Designing a minibinder for an actinomycete Aha1-like protein

The binder covers a mixed surface of helices, strands and loops, with aromatic and aliphatic side chains lying among acidic ones. The target is an Activator of Hsp90 ATPase homologue 1/2-like C-terminal domain-containing protein from Actinomycetes, or possibly one domain of it.

Target: MSDARDTIEWGTSRTEGDTHTLHWVLRLRHPVAEVWAAVATPEGLPGWLAAADVLEPRLGGAVTLRWLNHEDPAAAAHSGRVTAWDPDVVAEYTIDLHGRCRFHLEPAGTGRSTLRFTNELVGDDSFRRDCLAGWHNHFEFLVDALDGRPKDWSTWSQDRWSELRRQYD

Starting binder (76 residues): DEDEDAARIFALFLRIYVRFEEAAEEEGDEEAAEYAEDLAEEILELFEDGDYDEAYRLVRKLYQAYLEFRGEYGNM

The predicted pose of the binder on its target:
């Protein structure tokens, strides 16, 4: 099996005050429609990120995501709004304390896509590093899910996250 | 729609606080429980005063402390 971790380019961040902007460019071996289904539908999101208990697919729609790597489900659900929605191009959500999450898709040749991801959040430097590691780790799950292997959350472990966190400054 | 956002974050704050207190009690960790209580009192005052920007900042701090207390790293 291909090691999805070898294909995820390192994320970057920029800080202004206590606002951090995290960014990834993912080069995916899947057409835009498949990547869209993974990042913008209740059927796709649970395979790599979260249960979409609510997702109203339109600008201003309600969103509730329940993180699936969290042991305490009552503390895992976070809500917000859809702040940009253009099918197959952009999905953007504001999610409680996790901030603004933007998925921007572009075709990149036959059966390939580029996903530009941005997370704008507020927190201290430790939270910035946590989130860099968290998004990176979940993007590794996204690659697996796109390849037909959605995450089995009963096997969740923080080990990979801890490795990634030590590598982000 | 600031009022809807504030109500939603307040509900999230209460849920996190209740869980933090319960977890600290289960572990017998009085320092963690006192930290959560002190922060929750400050958050409550900020919501009552309508200082939502600062309230959100402290709710985020409580959330981070709760996740660290639980060892539930890996969130985005």
């Amino acid at each position: 099996m291909s090691d999805a971790r070898d294909t995820i380019e390192w994320g970057t961040s920029r800080t202004e005050g206590d606002t951090h902007t995290l960014h990834w460019v993912l080069r995916l071996r899947h057409p835009v429609a498949e990547v869209w289904a993974a990042v913008a539908t209740p059927e796709g999101l649970p395979g790599w990120l979260a249960a979409a208990d609510v997702l109203e697919p339109r600008l201003g729609g309600a969103v509730t995501l329940r993180w699936l790597n969290h042991e305490d489900p009552a503390a895992a659900a976070h809500s917000g709004r859809v702040t940009a929605w253009d099918p197959d191009v952009v999905a953007e959500y504001t999610i409680d304390l996790h901030g603004r999450c933007r998925f921007h898709l572009e075709p990149a040749g036959t059966g390939r896509s580029t996903l530009r991801f941005t997370n704008e959040l507020v927190g201290d430097d430790s939270f910035r590093r946590d989130c860099l590691a968290g998004w990176h780790n979940h993007f590794e799950f996204l690659v697996d899910a796109l390849d037909g292997r959605p995450k089995d959350w009963s096997t969740w472990s923080q080990d990979r996250w801890s490795e990634l966190r030590r590598q982000y400054d | 729609d600031e009022d809807e956002d504030a109500a939603r974050i307040f509900a999230l704050f209460l849920r996190i606080y209740v869980r933090f207190e319960e977890a600290a009690e289960e572990e017998g960790d009085e320092e963690a429980a006192e930290y959560a209580e002190d922060l929750a009192e400050e958050i409550l005052e900020l919501f009552e005063d309508g200082d939502y920007d600062e309230a959100y900042r402290l709710v985020r701090k409580l959330y981070q402390a709760y996740l660290e207390f639980r060892g539930e790293y890996g969130n985005m």

All structures and outcomes here are computed, not measured. Each mutant is made from, and compared with, the working design, meaning the best so far. Residues are the binder's unless marked as the target's.

Problem: Tyr63 in helix 3 touches target His78, Leu97 and His98, while Tyr73 in the tail rests on target Trp161. What is the expected effect of p.Tyr63Met with p.Tyr73Arg?

Solution: Essentially none, so neither is kept. Met63 retains only target Leu97, while Arg73 adds a salt bridge to target Asp130. Loss and gain may cancel.

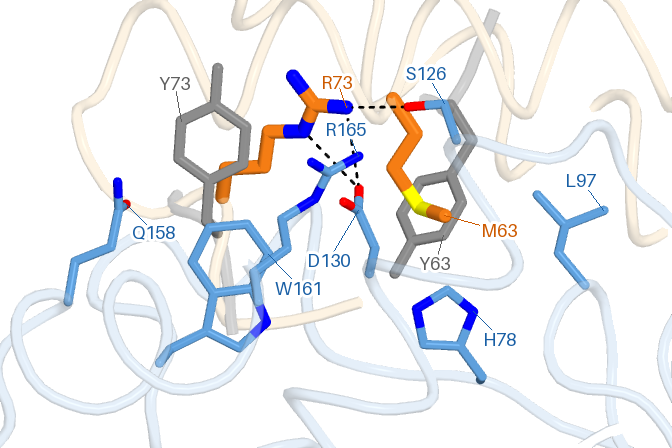
Changes p.Tyr63Met and p.Tyr73Arg (old side chains gray, new orange) with target Leu97, Asp130 and Trp161 (blue). These views use one predicted model apiece and draw its polar contacts as dashes; the text counts only contacts that most of the models share.

Problem: Arg19 in helix 1 pairs with target Asp72, and the terminal Met76 lies against target Trp67, Gly134, Trp135 and His138. After p.Arg19Tyr and p.Met76Ile, is predicted binding tighter or looser?

Solution: Apparently neither, and both are dropped. Tyr19 loses the salt bridge. Ile76 meets target Leu49 and both tryptophans, probably a fair hydrophobic substitute.

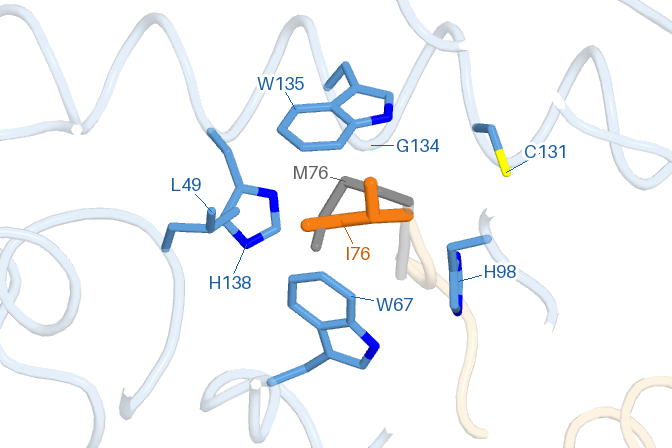
Change p.Met76Ile with target Leu49, Trp67 and Trp135.

Problem: Arg15 in helix 1 hydrogen-bonds to the target backbone at Ala74 and Ala77. Is p.Arg15Pro likely to hurt?

Solution: No, predicted binding stays about level, and the working design stands. Pro15 makes no lasting contact, suggesting those bonds are dispensable.

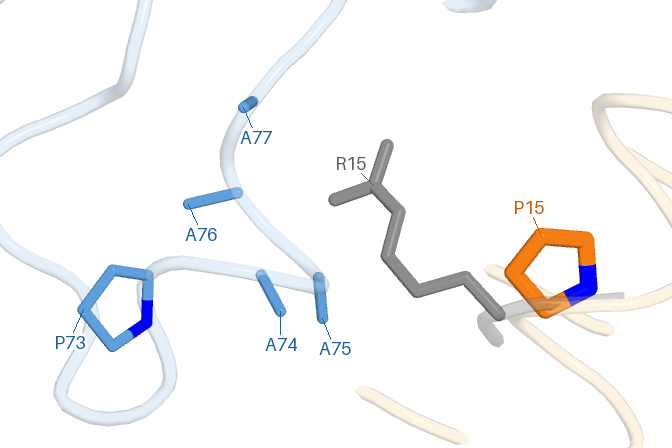
Change p.Arg15Pro with target Ala74 and Ala77.

Problem: Arg57 in helix 3 grazes target Asp18. What should p.Arg57Lys do to binding?

Solution: No real effect is expected, so arginine stays. Lys57 forms a salt bridge with that aspartate, perhaps too exposed to water to matter.

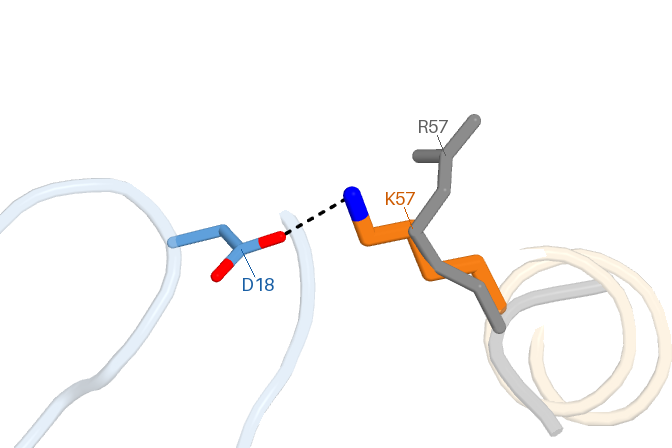
Change p.Arg57Lys with target Asp18.

Problem: Arg60 in helix 3 lies against target Leu97, Val122 and Phe127. After p.Arg60Val, does the modelled binder hold more or less avidly?

Solution: More avidly, by prediction, and the change is kept. Val60 still touches target Leu97 and Phe127. Tyr63 now reaches that phenylalanine too, and Tyr56 hydrogen-bonds to the leucine's backbone. A compact side chain may let its neighbours settle closer.

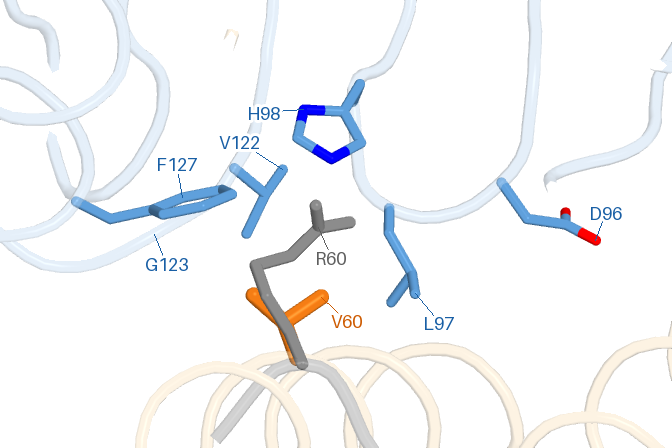
Change p.Arg60Val with target Leu97, Val122 and Phe127.

Problem: In the tail, Glu72 hydrogen-bonds to target His70 and Asn75 touches target His98. Might p.Glu72Ile with p.Asn75Ser harm the interaction?

Solution: No, they are predicted to help greatly, and both carry forward. Ile72 rests on target His70 and Asp72, while Ser75 makes only glancing contacts. Removing negative charge beside an acidic target loop may help, though neither change is tested alone.

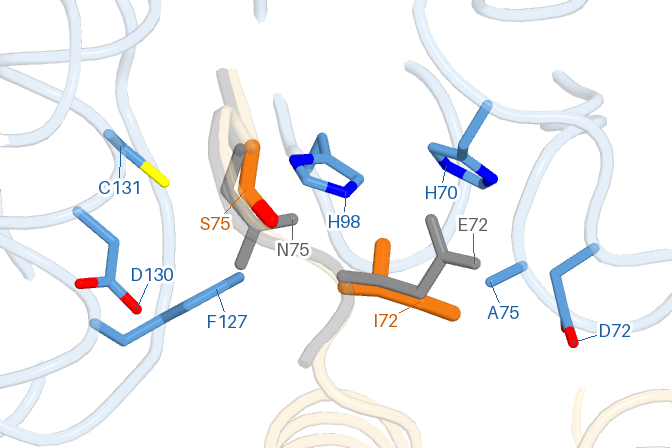
Changes p.Glu72Ile and p.Asn75Ser with target His70, Asp72 and His98.

Problem: Ile16 in helix 1 only brushes target Ala74 and Leu97. What effect is expected of p.Ile16Ala?

Solution: It is expected to diminish binding greatly, so isoleucine stays. Ala16 has no stable contact, and Tyr56 and Tyr63 lose hydrogen bonds to target Leu97 and His98, respectively. Isoleucine may brace the binder's helices.

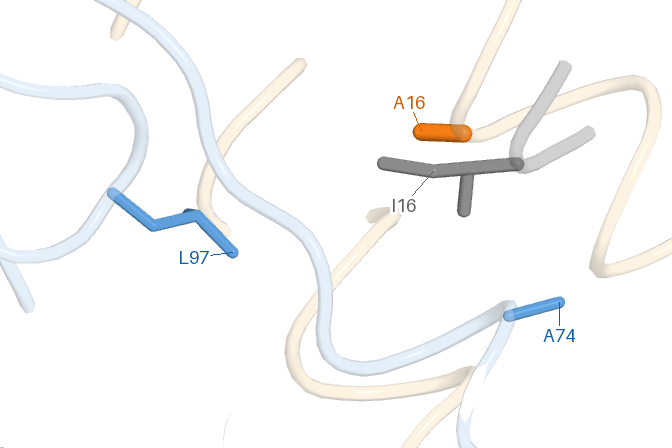
Change p.Ile16Ala with target Ala74 and Leu97.

Problem: In the tail, the backbone of Gly74 hydrogen-bonds to target Asn69. After p.Gly74Asn, is computed binding stronger or weaker?

Solution: Weaker, the prediction says, and glycine remains. Asn74 keeps that bond and reaches target His138, Trp156 and Trp161, but Met76 loses its backbone bond to target Trp135. The tail may need glycine's flexibility.

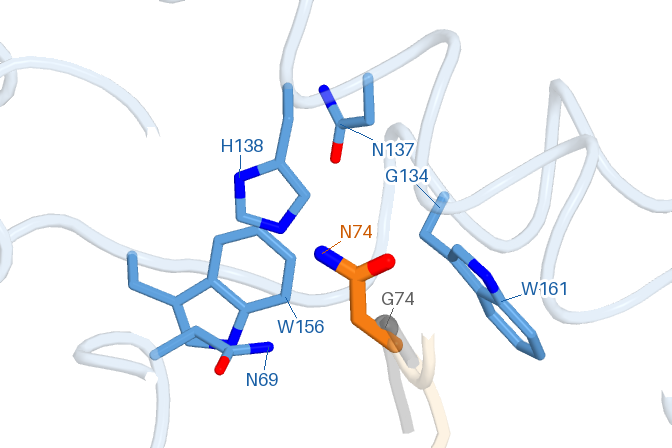
Change p.Gly74Asn with target Asn69, His138 and Trp161.

Problem: In helix 3, Tyr56 touches target Leu97 and Val122, and Leu67 skims target Ala75. Ile72 meets target His70 and Asp72. Would p.Tyr56Met, p.Leu67Met and p.Ile72Phe together hurt?

Solution: Yes, badly by prediction, and none is kept. Met56 loses the bond to the backbone of target Leu97, Met67 touches target His70, and Phe72 keeps isoleucine's partners. The lost bond may contribute, but the changes cannot be separated.

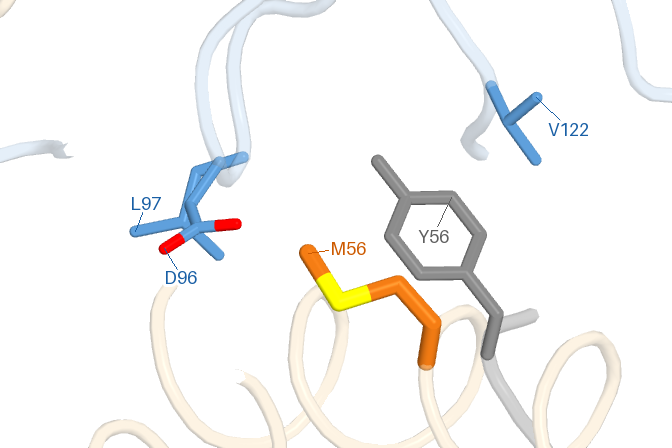
Change p.Tyr56Met with target Asp96, Leu97 and Val122.

Problem: Along helix 3, Val60 touches target Leu97 and Phe127, Tyr66 hydrogen-bonds to target Asp72, and Glu68 grazes target Ser126. What should p.Val60Tyr, p.Tyr66His and p.Glu68Thr do?

Solution: They are expected to weaken binding sharply and are discarded. The binder cannot be placed reliably, so contacts offer no explanation. Crowding at position 60 is one guess.

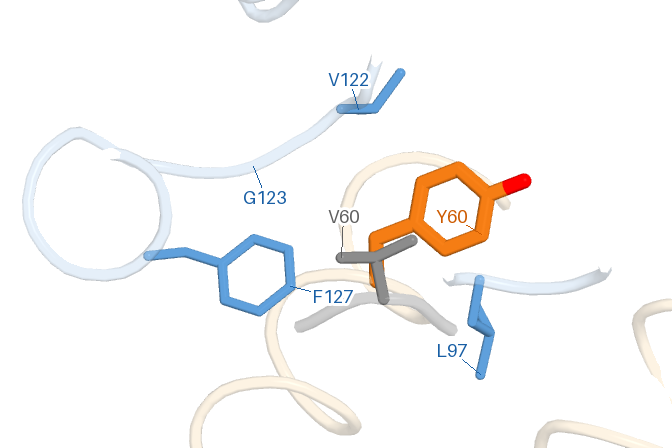
Change p.Val60Tyr with target Leu97 and Phe127.

Problem: Tyr56 hydrogen-bonds to the backbone of target Leu97, and Ile72 leans on target His70 and Asp72. After p.Tyr56Glu and p.Ile72Asp, is modelled binding more or less avid?

Solution: Less avid in the model, so the working design stands. Glu56 hardly reaches the leucine, and the new aspartate sits against target His70 and Glu71. Lost aromatic packing and charge repulsion could both contribute.

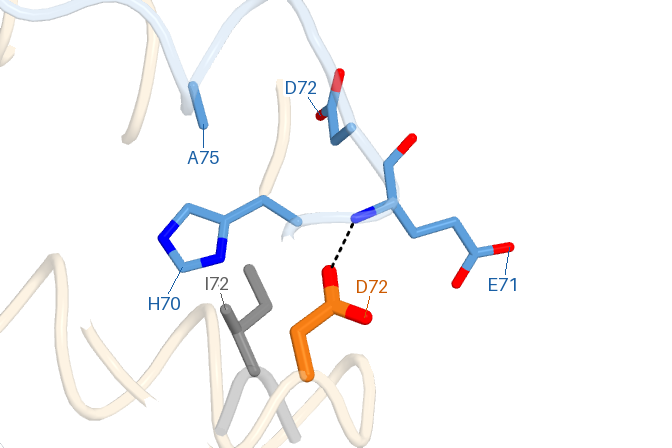
Change p.Ile72Asp with target His70, Glu71 and Asp72.

Problem: In helix 1, Arg8 forms a salt bridge with target Asp96, and Leu12 touches target Asp96 and Leu97. Are p.Arg8Asn and p.Leu12Phe likely to do harm?

Solution: Yes, a large loss is predicted, and both are dropped. The bridge disappears, Phe12 adds target His78, and Val60 leaves target Leu97. Lost charge pairing or added bulk may be responsible.

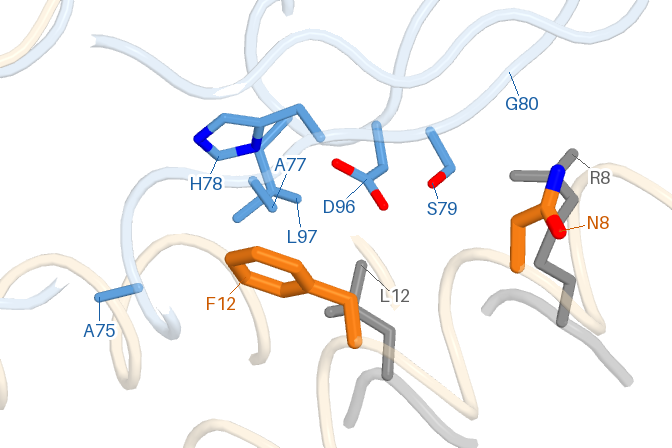
Changes p.Arg8Asn and p.Leu12Phe with target His78, Asp96 and Leu97.

Problem: Arg19 touches target Pro73 and Ala74, Gln64 in helix 3 meets target Asp124 and Phe127, and Met76 nestles by target Trp67 and Trp135. What is expected from p.Arg19His, p.Gln64Tyr and p.Met76Val?

Solution: They are expected to enhance binding, and all are kept. His19 retains arginine's partners. Tyr64 lies across target Ser126 and Phe127 and hydrogen-bonds to target Asp130. Val76 occupies methionine's pocket, while Ser75 gains hydrogen bonds to target Asn69 and His70. Broader packing and a better seated tail may share the credit.

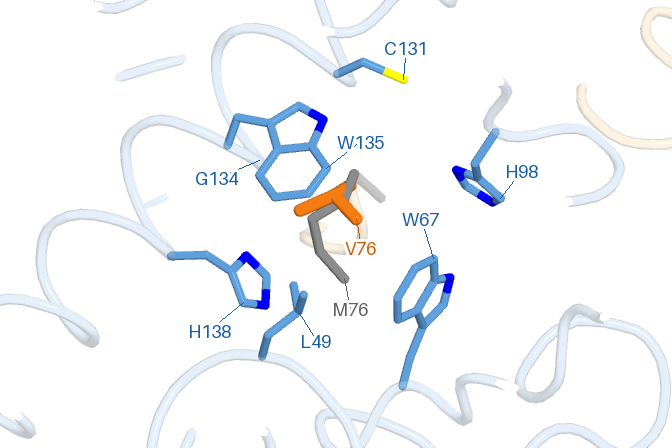
Change p.Met76Val with target Leu49, Trp67 and Trp135.

Problem: In helix 3, Tyr64 covers target Ser126, Phe127 and Asp130, and Arg70 pairs with target Asp72. Would p.Tyr64Pro with p.Arg70Ser damage the interaction?

Solution: Yes, severely by prediction, and neither is kept. Pro64 retains only target Phe127, and Ser70 loses the salt bridge. Proline may also distort the helix.

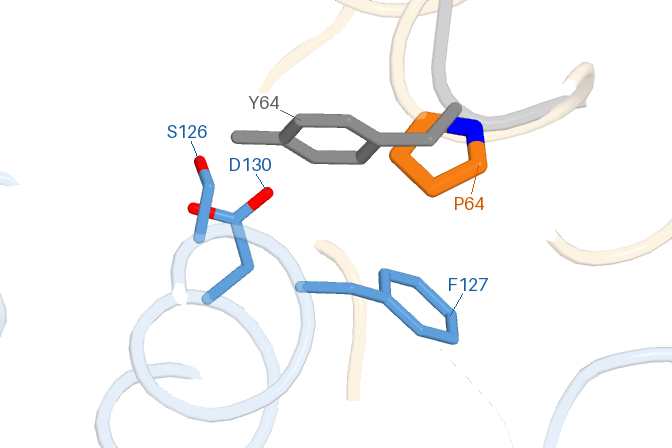
Change p.Tyr64Pro with target Ser126, Phe127 and Asp130.

Problem: Tyr63 hydrogen-bonds to target His78 and His98 and touches target Ala75, Leu97 and Phe127. After p.Tyr63Phe, is the predicted grip tighter or looser?

Solution: Looser, as computed, so tyrosine stays. Phe63 keeps most of the packing but neither hydrogen bond, suggesting the hydroxyl matters. Methionine was tolerated earlier, but in a different design, where Arg73 may have compensated.

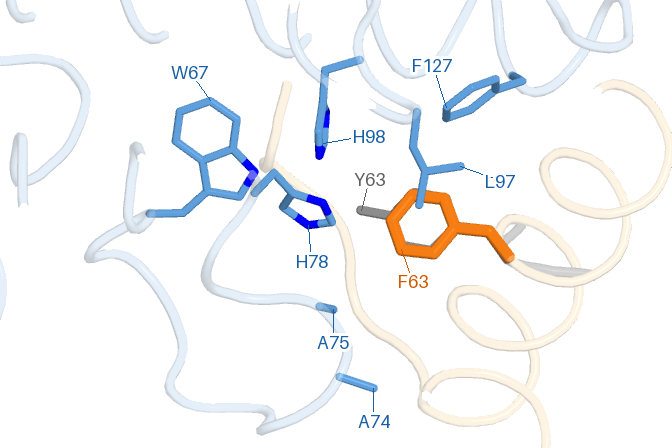
Change p.Tyr63Phe with target His78, Leu97 and His98.

The best design carries p.Arg19His, p.Arg60Val, p.Gln64Tyr, p.Glu72Ile, p.Asn75Ser and p.Met76Val. It is predicted to bind far better than the start, with a confidently modelled interface.

Final binder: DEDEDAARIFALFLRIYVHFEEAAEEEGDEEAAEYAEDLAEEILELFEDGDYDEAYRLVVKLYYAYLEFRGIYGSV

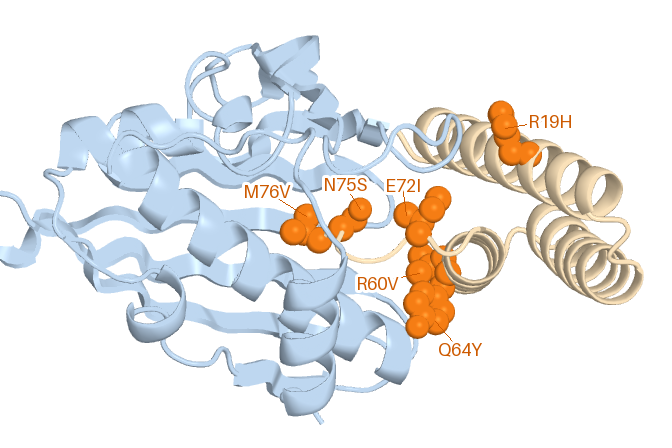
The final complex, with the target pale blue, the binder pale orange and side chains that differ from the start as orange spheres.

The predictions favor a helix 3 that fits closely around target Leu97 and Phe127, with compact valine at 60 and tyrosine at 63 to bond with the target's histidines. Ile16 behind the interface and Gly74 in the tail also matter, each shown by a single change.

Evidence from combined changes points less firmly to tyrosines at 56, 64 and 66, leucine at 12, and arginines at 8 and 70 facing target aspartates. The favored tail has isoleucine at 72, a small polar serine at 75, and an aliphatic residue at 76 against target Trp67 and Trp135. The predictions advise against trimming position 16 or enlarging 74 and, more tentatively, against acids at 56 and 72, bulky rings at 12 and 60, and proline in helix 3.